# An antibody Fv against a PqqD family protein, mutant by mutant

The starting design was an antibody Fv that sat with its CDR-H3, CDR-L1 and CDR-L3 loops against an HPr-rel-A system PqqD family protein from Candidatus Accumulibacter. Every structure and binding effect here is a computed estimate, and none was measured.

Target: MTRLLYRQLGDGAVVFDTANWHTHILTPAAAVIFEVFAEAGNGDAIAESRALELLREELDVDPGSPEMQQVLRSLQEMGMLAG

Starting design: VH: QVQLQQSGPRLVRPSQTLSLTCAISGDSVSSTSAAWSWIRQSPSRGLEWLGRTLYKDSWKNDYAVSVKSRITVNPDTSRNQFTLQLNSVTPEDTALYYCARQVTRKKYLLTEFDYWGQGTLVTVSS VL: QSALTQPASVSGSPGQSITISCTGTSSNDLFINSVSWYQQHPDKAPKVLLYEATKRASGVSSRFSGSKSGNTASLTISGLQAEDQADYHCSSIPGIHKWVFGGGTKLTVL

Structure prediction before any mutation:
């Protein structure tokens, strides 16, 4: 992820998007999901279906919950999801 | 049955390096089903995870932020063991040190420490 | 903030049930399913009791059970026995490569 610069901040994180010069503050939950998706993508965006699978299988969370949908939308805006 | 046997000195002077060894029987340090961790326990702070080594396509290391600048965890496949080195110790590093096997039930997240060494009390004192 | 909070001590009488809580201080509820519980007798290494919040490790008595709700995991010990007197620790993964333990709970059996 050369586009995104990631730094931990307390339990959460700060991500700087070099493509649009935006700074994102990630809650602790969003930071964990970011890290899992980054590891799984190995520097590339991951397919949305793969992202949903990771949430369910690795994190045991319901991808359909309102909180998780908002996190996914934020990660999509950062270019973490393909499709 | 997996067993972890620790060895290493119990007294270390400030500014020196703390070195401990954990010998493994009943499993392999290169097992892709486990990670090999060091955890310490102080009387006032409880248990603290310090770092680990694991084999996943290659050897990987993960370290707690609080010690990342001073810690090294190394595997030794020929002796089936792994080591802790903690540099530049201070009295605040006085603790009971444990090695432990960490289970890999998930691909990216590891959850429990199912086998522990007997513990080594390390005192850092002048 | 990222620490897991446990009560410092809990007591009970033989035959009673007690519950020990393990609470995240922030949005750790995503990882409550990864909570594990350890029993530690004096001068002994910790021993895993539960993993994935509710599953018992091999050889662990069914008197030990786990539950979860929100950002809190709980260990319940039913039919308390003298040998249950020990320290109890929870652990969780609040982030990738972040393994944390609660402060521990001393259980006294009176």
């Amino acid at each position: 992820m050369t586009r995104l610069l990631y730094r931990q901040l307390g339990d959460g994180a700060v991500v700087f998007d070099t493509a649009n010069w935006h700074t994102h503050i990630l809650t602790p939950a969003a930071a964990v999901i970011f890290e899992v998706f980054a590891e799984a993508g190995n520097g590339d965006a991951i397919a949305e279906s793969r992202a949903l699978e990771l949430l369910r299988e690795e994190l045991d969370v319901d991808p359909g919950s309102p909180e998780m949908q908002q996190v996914l939308r934020s990660l999509q805006e950062m270019g973490m999801l393909a499709g | 049955q997996v067993q972890l046997q620790q060895s290493g000195p119990r007294l270390v002077r400030p500014s020196q390096t703390l070195s401990l060894t954990c010998a493994i029987s009943g499993d392999s340090v290169s097992s892709t089903s486990a990670a090999w961790s060091w955890i310490r326990q102080s009387p006032s702070r409880g248990l603290e995870w310090l770092g680990r080594t694991l084999y996943k396509d290659s050897w990987k290391n993960d370290y707690a932020v609080s010690v990342k600048s001073r810690i090294t965890v190394n595997p030794d496949t020929s002796r089936n063991q792994f080591t802790l080195q903690l540099n530049s110790v201070t009295p605040e590093d006085t603790a009971l040190y444990y090695c432990a096997r960490q289970v890999t039930r998930k691909k990216y997240l590891l959850t429990e420490f199912d086998y522990w060494g007997q513990g080594t009390l390390v005192t850092v004192s002048s | 903030q990222s620490a897991l909070t446990q009560p410092a001590s809990v007591s009970g009488s033989p035959g009673q049930s007690i519950t020990i809580s393990c609470t995240g201080t922030s949005s750790n509820d995503l990882f409550i399913n990864s909570v594990s519980w350890y029993q530690q007798h004096p001068d002994k290494a910790p021993k895993v009791l539960l993993y994935e919040a509710t599953k018992r490790a091999s050889g662990v008595s069914s008197r030990f059970s786990g539950s979860k709700s929100g950002n809190t995991a709980s260990l319940t010990i039913s039919g308390l026995q003298a040998e249950d007197q020990a320290d109890y620790h929870c652990s969780s993964i609040p982030g990738i490569h972040k393994w944390v333990f609660g402060g521990g709970t001393k259980l006294t059996v009176l």

With each chain numbered sequentially, heavy K106 to L109 lay along an acidic stretch of the target around E58 and D60. Light L30 and F31 covered a hydrophobic patch including target A29, V32, L59 and V61, while light I96 and K98 reached target E35 and Q8. Each mutant was built on and compared with the baseline, the best design up to that point.

## Heavy Y108->N + light F31->L

Heavy Y108 had rested against target E39, A40, L54 and E58, and light F31 against target V32 and L59. With both replaced, predicted binding was weaker, and the baseline stayed. The mutant could not be placed reliably on the target. Losing aromatic surface may have hurt, but neither replacement could be blamed alone.

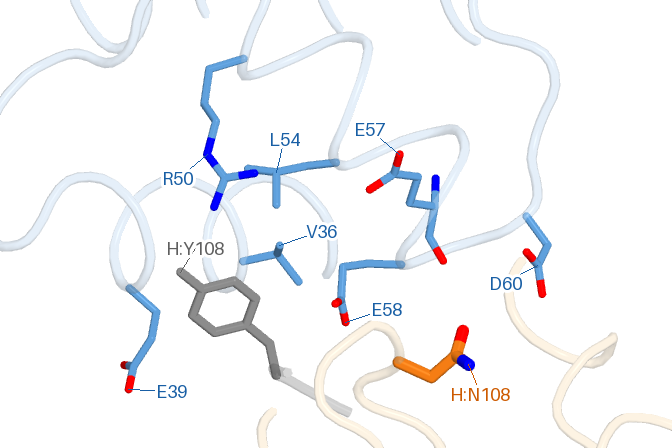
Heavy Y108->N overlaid on the earlier pose, with the old side chain gray, the new one orange, and target residues including E39, L54 and E58 blue. These views use one predicted model apiece and draw its polar contacts as dashes; the text goes by what most predictions agree on, which may be fewer bonds.

## Light K98->T

The lysine at light 98 had leaned on target Q8. Threonine left predicted binding essentially unchanged and was not kept. It only grazed Q8, suggesting that the lysine's packing there contributed little.

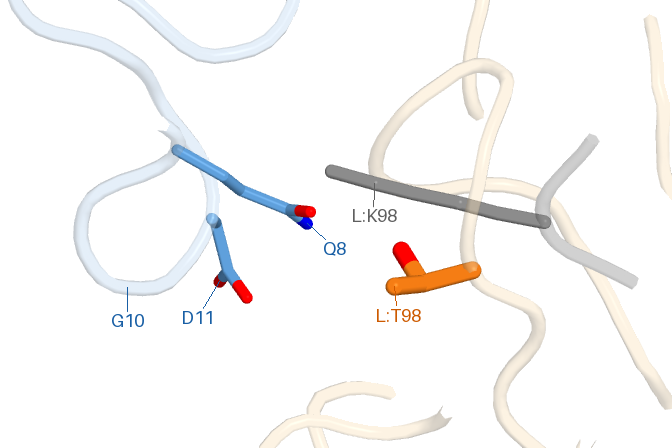
Light K98->T beside target Q8, G10 and D11.

## Heavy L109->P

Proline replaced a leucine that had touched target L59. This mutant was predicted to bind more weakly and was dropped. No dependable pose emerged, so contacts could not explain the result. Proline restricts the backbone and may have distorted CDR-H3.

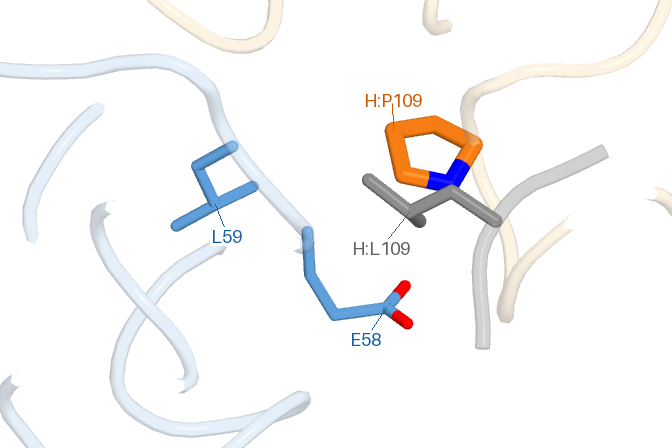
Heavy L109->P overlaid on the earlier pose, near target E58 and L59.

## Light I96->P

Light I96 had met target E35 through packing and a backbone hydrogen bond. Predicted binding was stronger with proline, and this mutant became the baseline.

The ring settled against the helix at target A31, V32 and E35. Light H97 gained a hydrogen bond to target E35, light K98 one to the target G10 backbone, and heavy K56 a salt bridge to target E39. The compact ring probably suited the helix's nonpolar face while steadying CDR-L3.

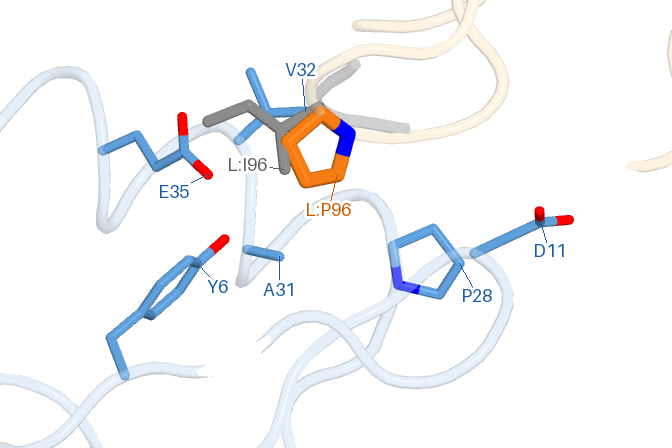
Light I96->P near target A31, V32 and E35, with the old binder overlaid on the new pose.

## Light H97->L

The histidine had lain against target E35 and hydrogen-bonded to it. Leucine weakened predicted binding, so histidine stayed. The new side chain scarcely reached target Q8 or E35, and its inability to hydrogen-bond to a carboxylate was the likely cost.

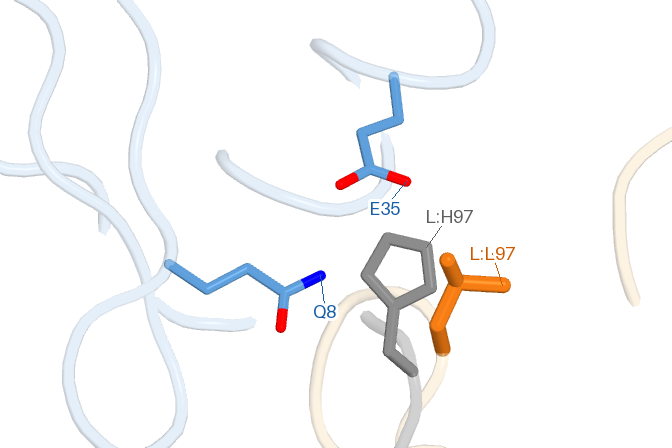
Light H97->L beside target Q8 and E35.

## Light F31->L + light P94->Q

In this baseline, light F31 had no persistent target contact, and light P94 only brushed target D11 and P28. The double mutant was predicted to bind more tightly, and both replacements were carried forward.

Light L31 fitted against target A29 and V61, and light Q94 against target D11. Light I32 also reached target V32, and light N33 made a main-chain hydrogen bond with target L59, although light K98 lost its links to target G10 and D11. Better seating of CDR-L1 may have helped, but the two contributions could not be separated.

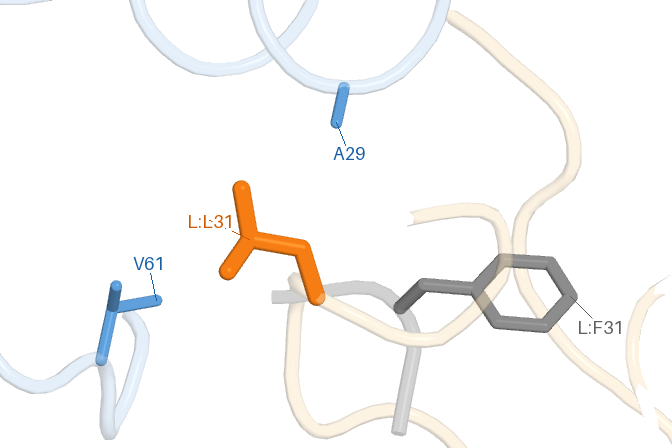
Light F31->L near target A29 and V61, with the old binder overlaid on the new pose.

## Light G95->M

Glycine had made only glancing contact with target D11, P28 and V32. With methionine, predicted binding was about the same, and the baseline stood. The longer side chain spread over target Q8, D11, G12 and P28, but light Q94 lost target D11 and light N28 lost target E67. The gains and losses perhaps cancelled.

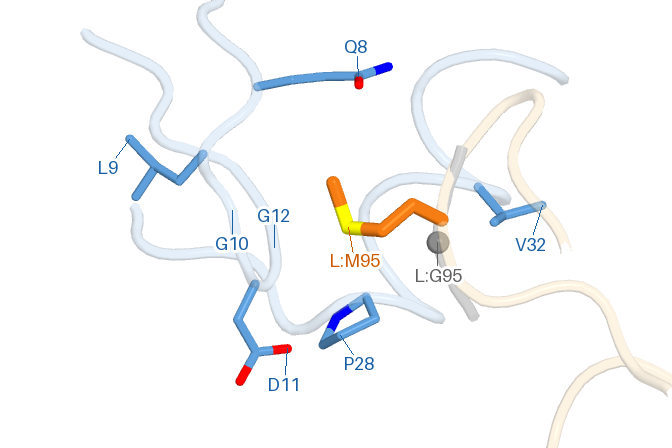
Light G95->M among target Q8, D11, G12 and P28.

## Heavy Y108->F + light L31->D

Heavy Y108 had lain across target V36, E39, A40, L54 and E58, while light L31 touched target A29 and V61. Predicted binding was far weaker for this pair, which was discarded.

Phenylalanine preserved the tyrosine's contacts, including the backbone hydrogen bond to target E58. Aspartate gave up the leucine's packing and brought a negative charge close to target E67. That made light L31->D the likelier cause, though it was not tested alone.

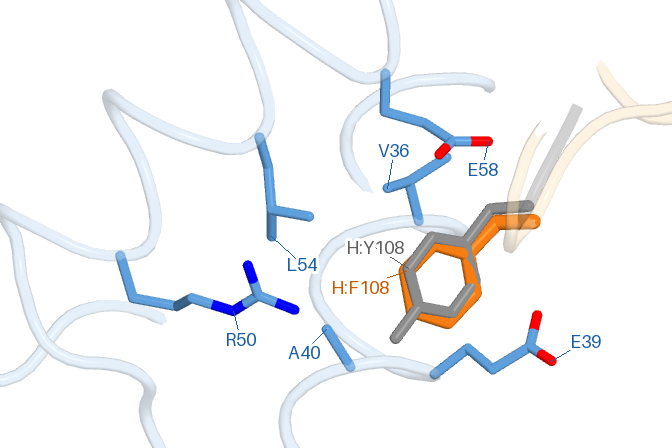
Heavy Y108->F among target V36, E39, A40, L54 and E58.

## Heavy K106->M

This lysine had touched target E58 and donated a hydrogen bond to the target E57 backbone. The methionine mutant was predicted to bind more weakly and was set aside. It lay against target E58 and L59 without that bond. Nonpolar contact apparently could not substitute for an amino group beside so acidic a segment.

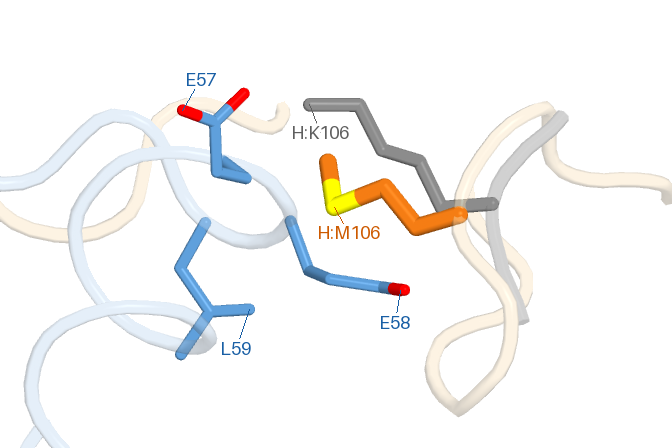
Heavy K106->M beside target E57, E58 and L59.

## Light Q94->N + light P96->L

Light Q94 had contacted target D11, and light P96 target Q8, A31, V32 and E35. Together the replacements gave weaker predicted binding, and neither was retained. Asparagine added a hydrogen bond to D11, but leucine held only E35. Lost coverage of the helix was a plausible cause, although the asparagine could also have contributed.

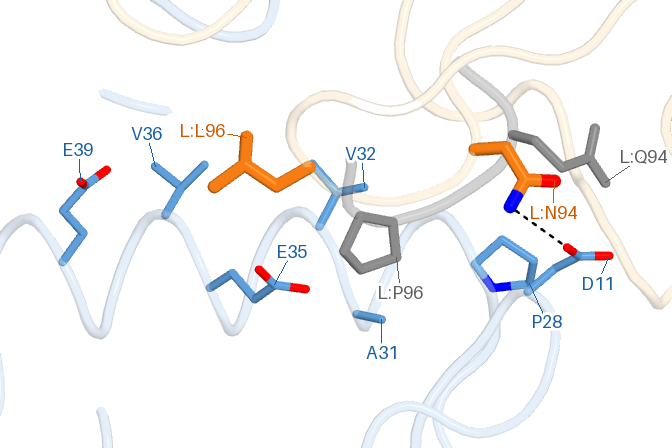
Light Q94->N + light P96->L near target D11, A31, V32 and E35.

## Light P96->Y

The same proline, seated on target Q8, A31, V32 and E35, was next replaced by tyrosine. Predicted binding strengthened, making this the baseline. Tyrosine kept contact with V32 and E35 and extended a hydrogen bond to target E39, while light Q94 picked up target P28. A ring with a polar tip probably suited this partly nonpolar, partly acidic helix.

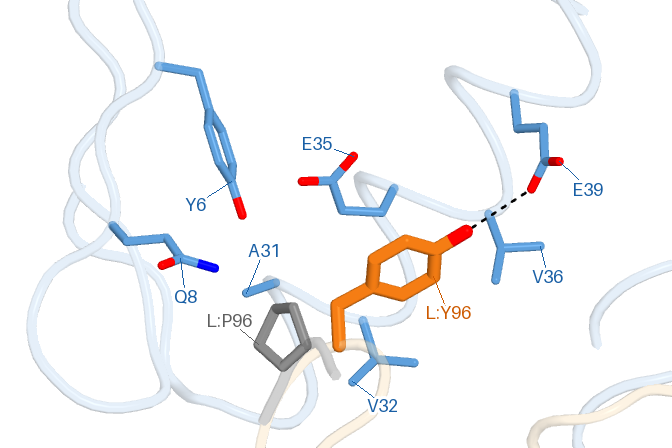
Light P96->Y beside target V32, E35 and E39.

## Heavy Q102->G + light Y96->P

Heavy Q102 had made no lasting contact with the target, whereas light Y96 engaged target V32, E35 and E39. The mutant was predicted to bind more weakly, leaving the baseline in place.

Glycine also stayed clear of the target, and proline returned to target A31, V32 and E35 without the bond to E39. Reversing the previous replacement could account for the decline, so any effect of the glycine remained unknown.

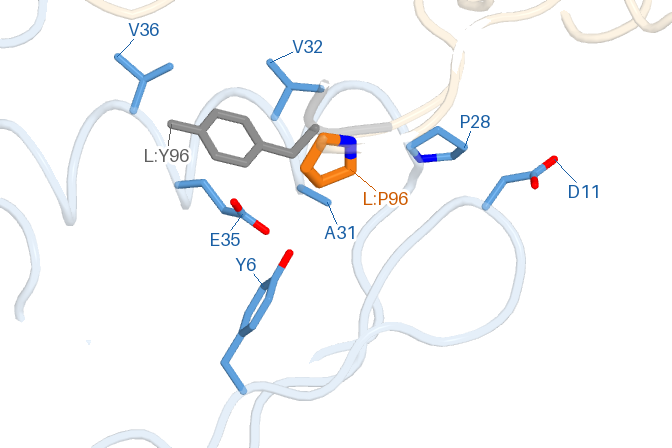
Light Y96->P beside target A31, V32 and E35.

## Light Y96->K

Lysine replaced the tyrosine that had covered target V32 and E35 and bonded to target E39. Weaker predicted binding followed, and tyrosine stayed. Lysine formed a salt bridge with E39 and still touched E35, but lost V32. The ion pair seemingly did not repay the loss of ring packing.

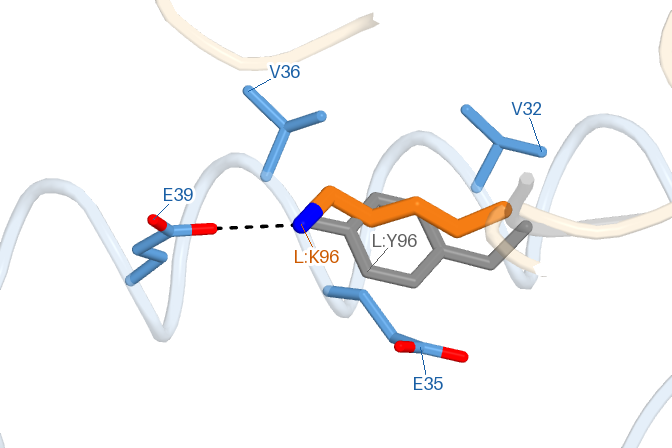
Light Y96->K near target V32, E35 and E39.

## Heavy L110->G + light Q94->A

Heavy L110 had rested on target L59, and light Q94 on target D11 and P28. Shortening both weakened predicted binding, and the baseline held. Glycine made no stable contact, and alanine hardly reached D11 or P28. Either loss of packing could have been responsible.

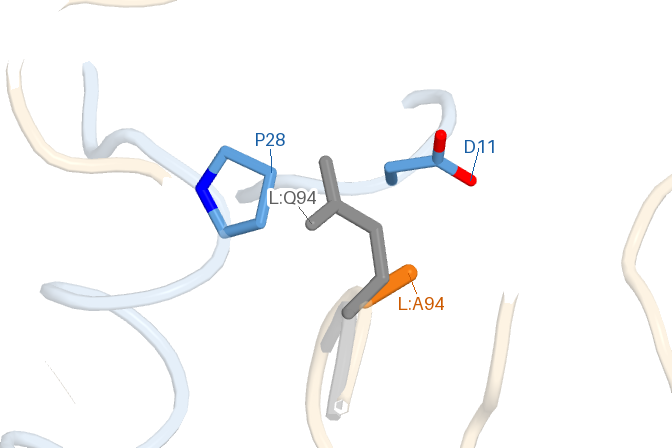
Light Q94->A beside target D11 and P28.

## Light Q94->Y + light Y96->P

Light Q94 had touched target D11 and P28, with light Y96 on target V32, E35 and E39. This combination was predicted to bind more tightly and became the baseline.

Light Y94 lay against D11 and P28, and light P96 covered target Q8, A31, V32 and E35. Heavy V65, in the framework, also reached target G10. The mutant differed only at light 94 from the earlier baseline carrying light Q94 and P96, so its advantage over that design belonged to Y94. The broad ring probably fitted D11 and P28 better than glutamine had.

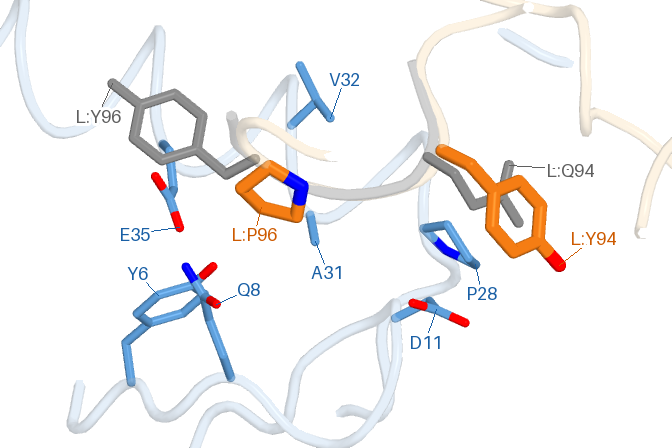
Light Q94->Y + light Y96->P among target D11, P28, A31, V32 and E35.

## Light F31->L + light P94->Y + light I96->P

That last mutant was the best overall. It carried these three net replacements, had a confidently modelled interface, and was predicted to bind far more tightly than the starting design.

Final design: VH: QVQLQQSGPRLVRPSQTLSLTCAISGDSVSSTSAAWSWIRQSPSRGLEWLGRTLYKDSWKNDYAVSVKSRITVNPDTSRNQFTLQLNSVTPEDTALYYCARQVTRKKYLLTEFDYWGQGTLVTVSS VL: QSALTQPASVSGSPGQSITISCTGTSSNDLLINSVSWYQQHPDKAPKVLLYEATKRASGVSSRFSGSKSGNTASLTISGLQAEDQADYHCSSIYGPHKWVFGGGTKLTVL

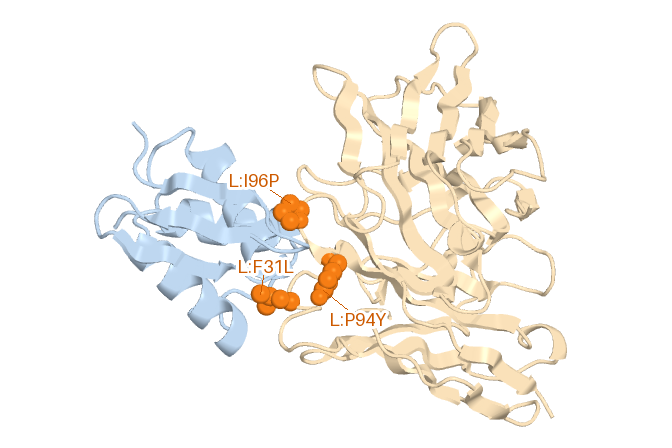
The whole final complex, with the target pale blue, the binder pale orange, and side chains that differ from the start as orange spheres.

## What the target wants from a binder

The predictions favored rings in CDR-L3: tyrosine at light 94 against target D11 and P28, and proline or tyrosine at light 96, both of which reached target V32. The best pairing was Y94 with P96, and tyrosine at both positions was never tried. In CDR-L1, the favored designs laid hydrophobic light L31 and I32 over target A29, V32, L59 and V61. In CDR-H3 they kept lysine at heavy 106 beside target E57 and E58, an aromatic ring at heavy 108 on target V36 and E39, and leucine at heavy 110 on target L59.

The predictions argued against proline at heavy 109, lysine at light 96, and nonpolar replacements for the hydrogen-bonding side chains at heavy 106 and light 97. Paired replacements also cautioned, less conclusively, against an acid at light 31 near target E67 and against trimming side chains that covered nonpolar surface. An added contact or salt bridge did not by itself strengthen predicted binding when existing packing was lost in exchange.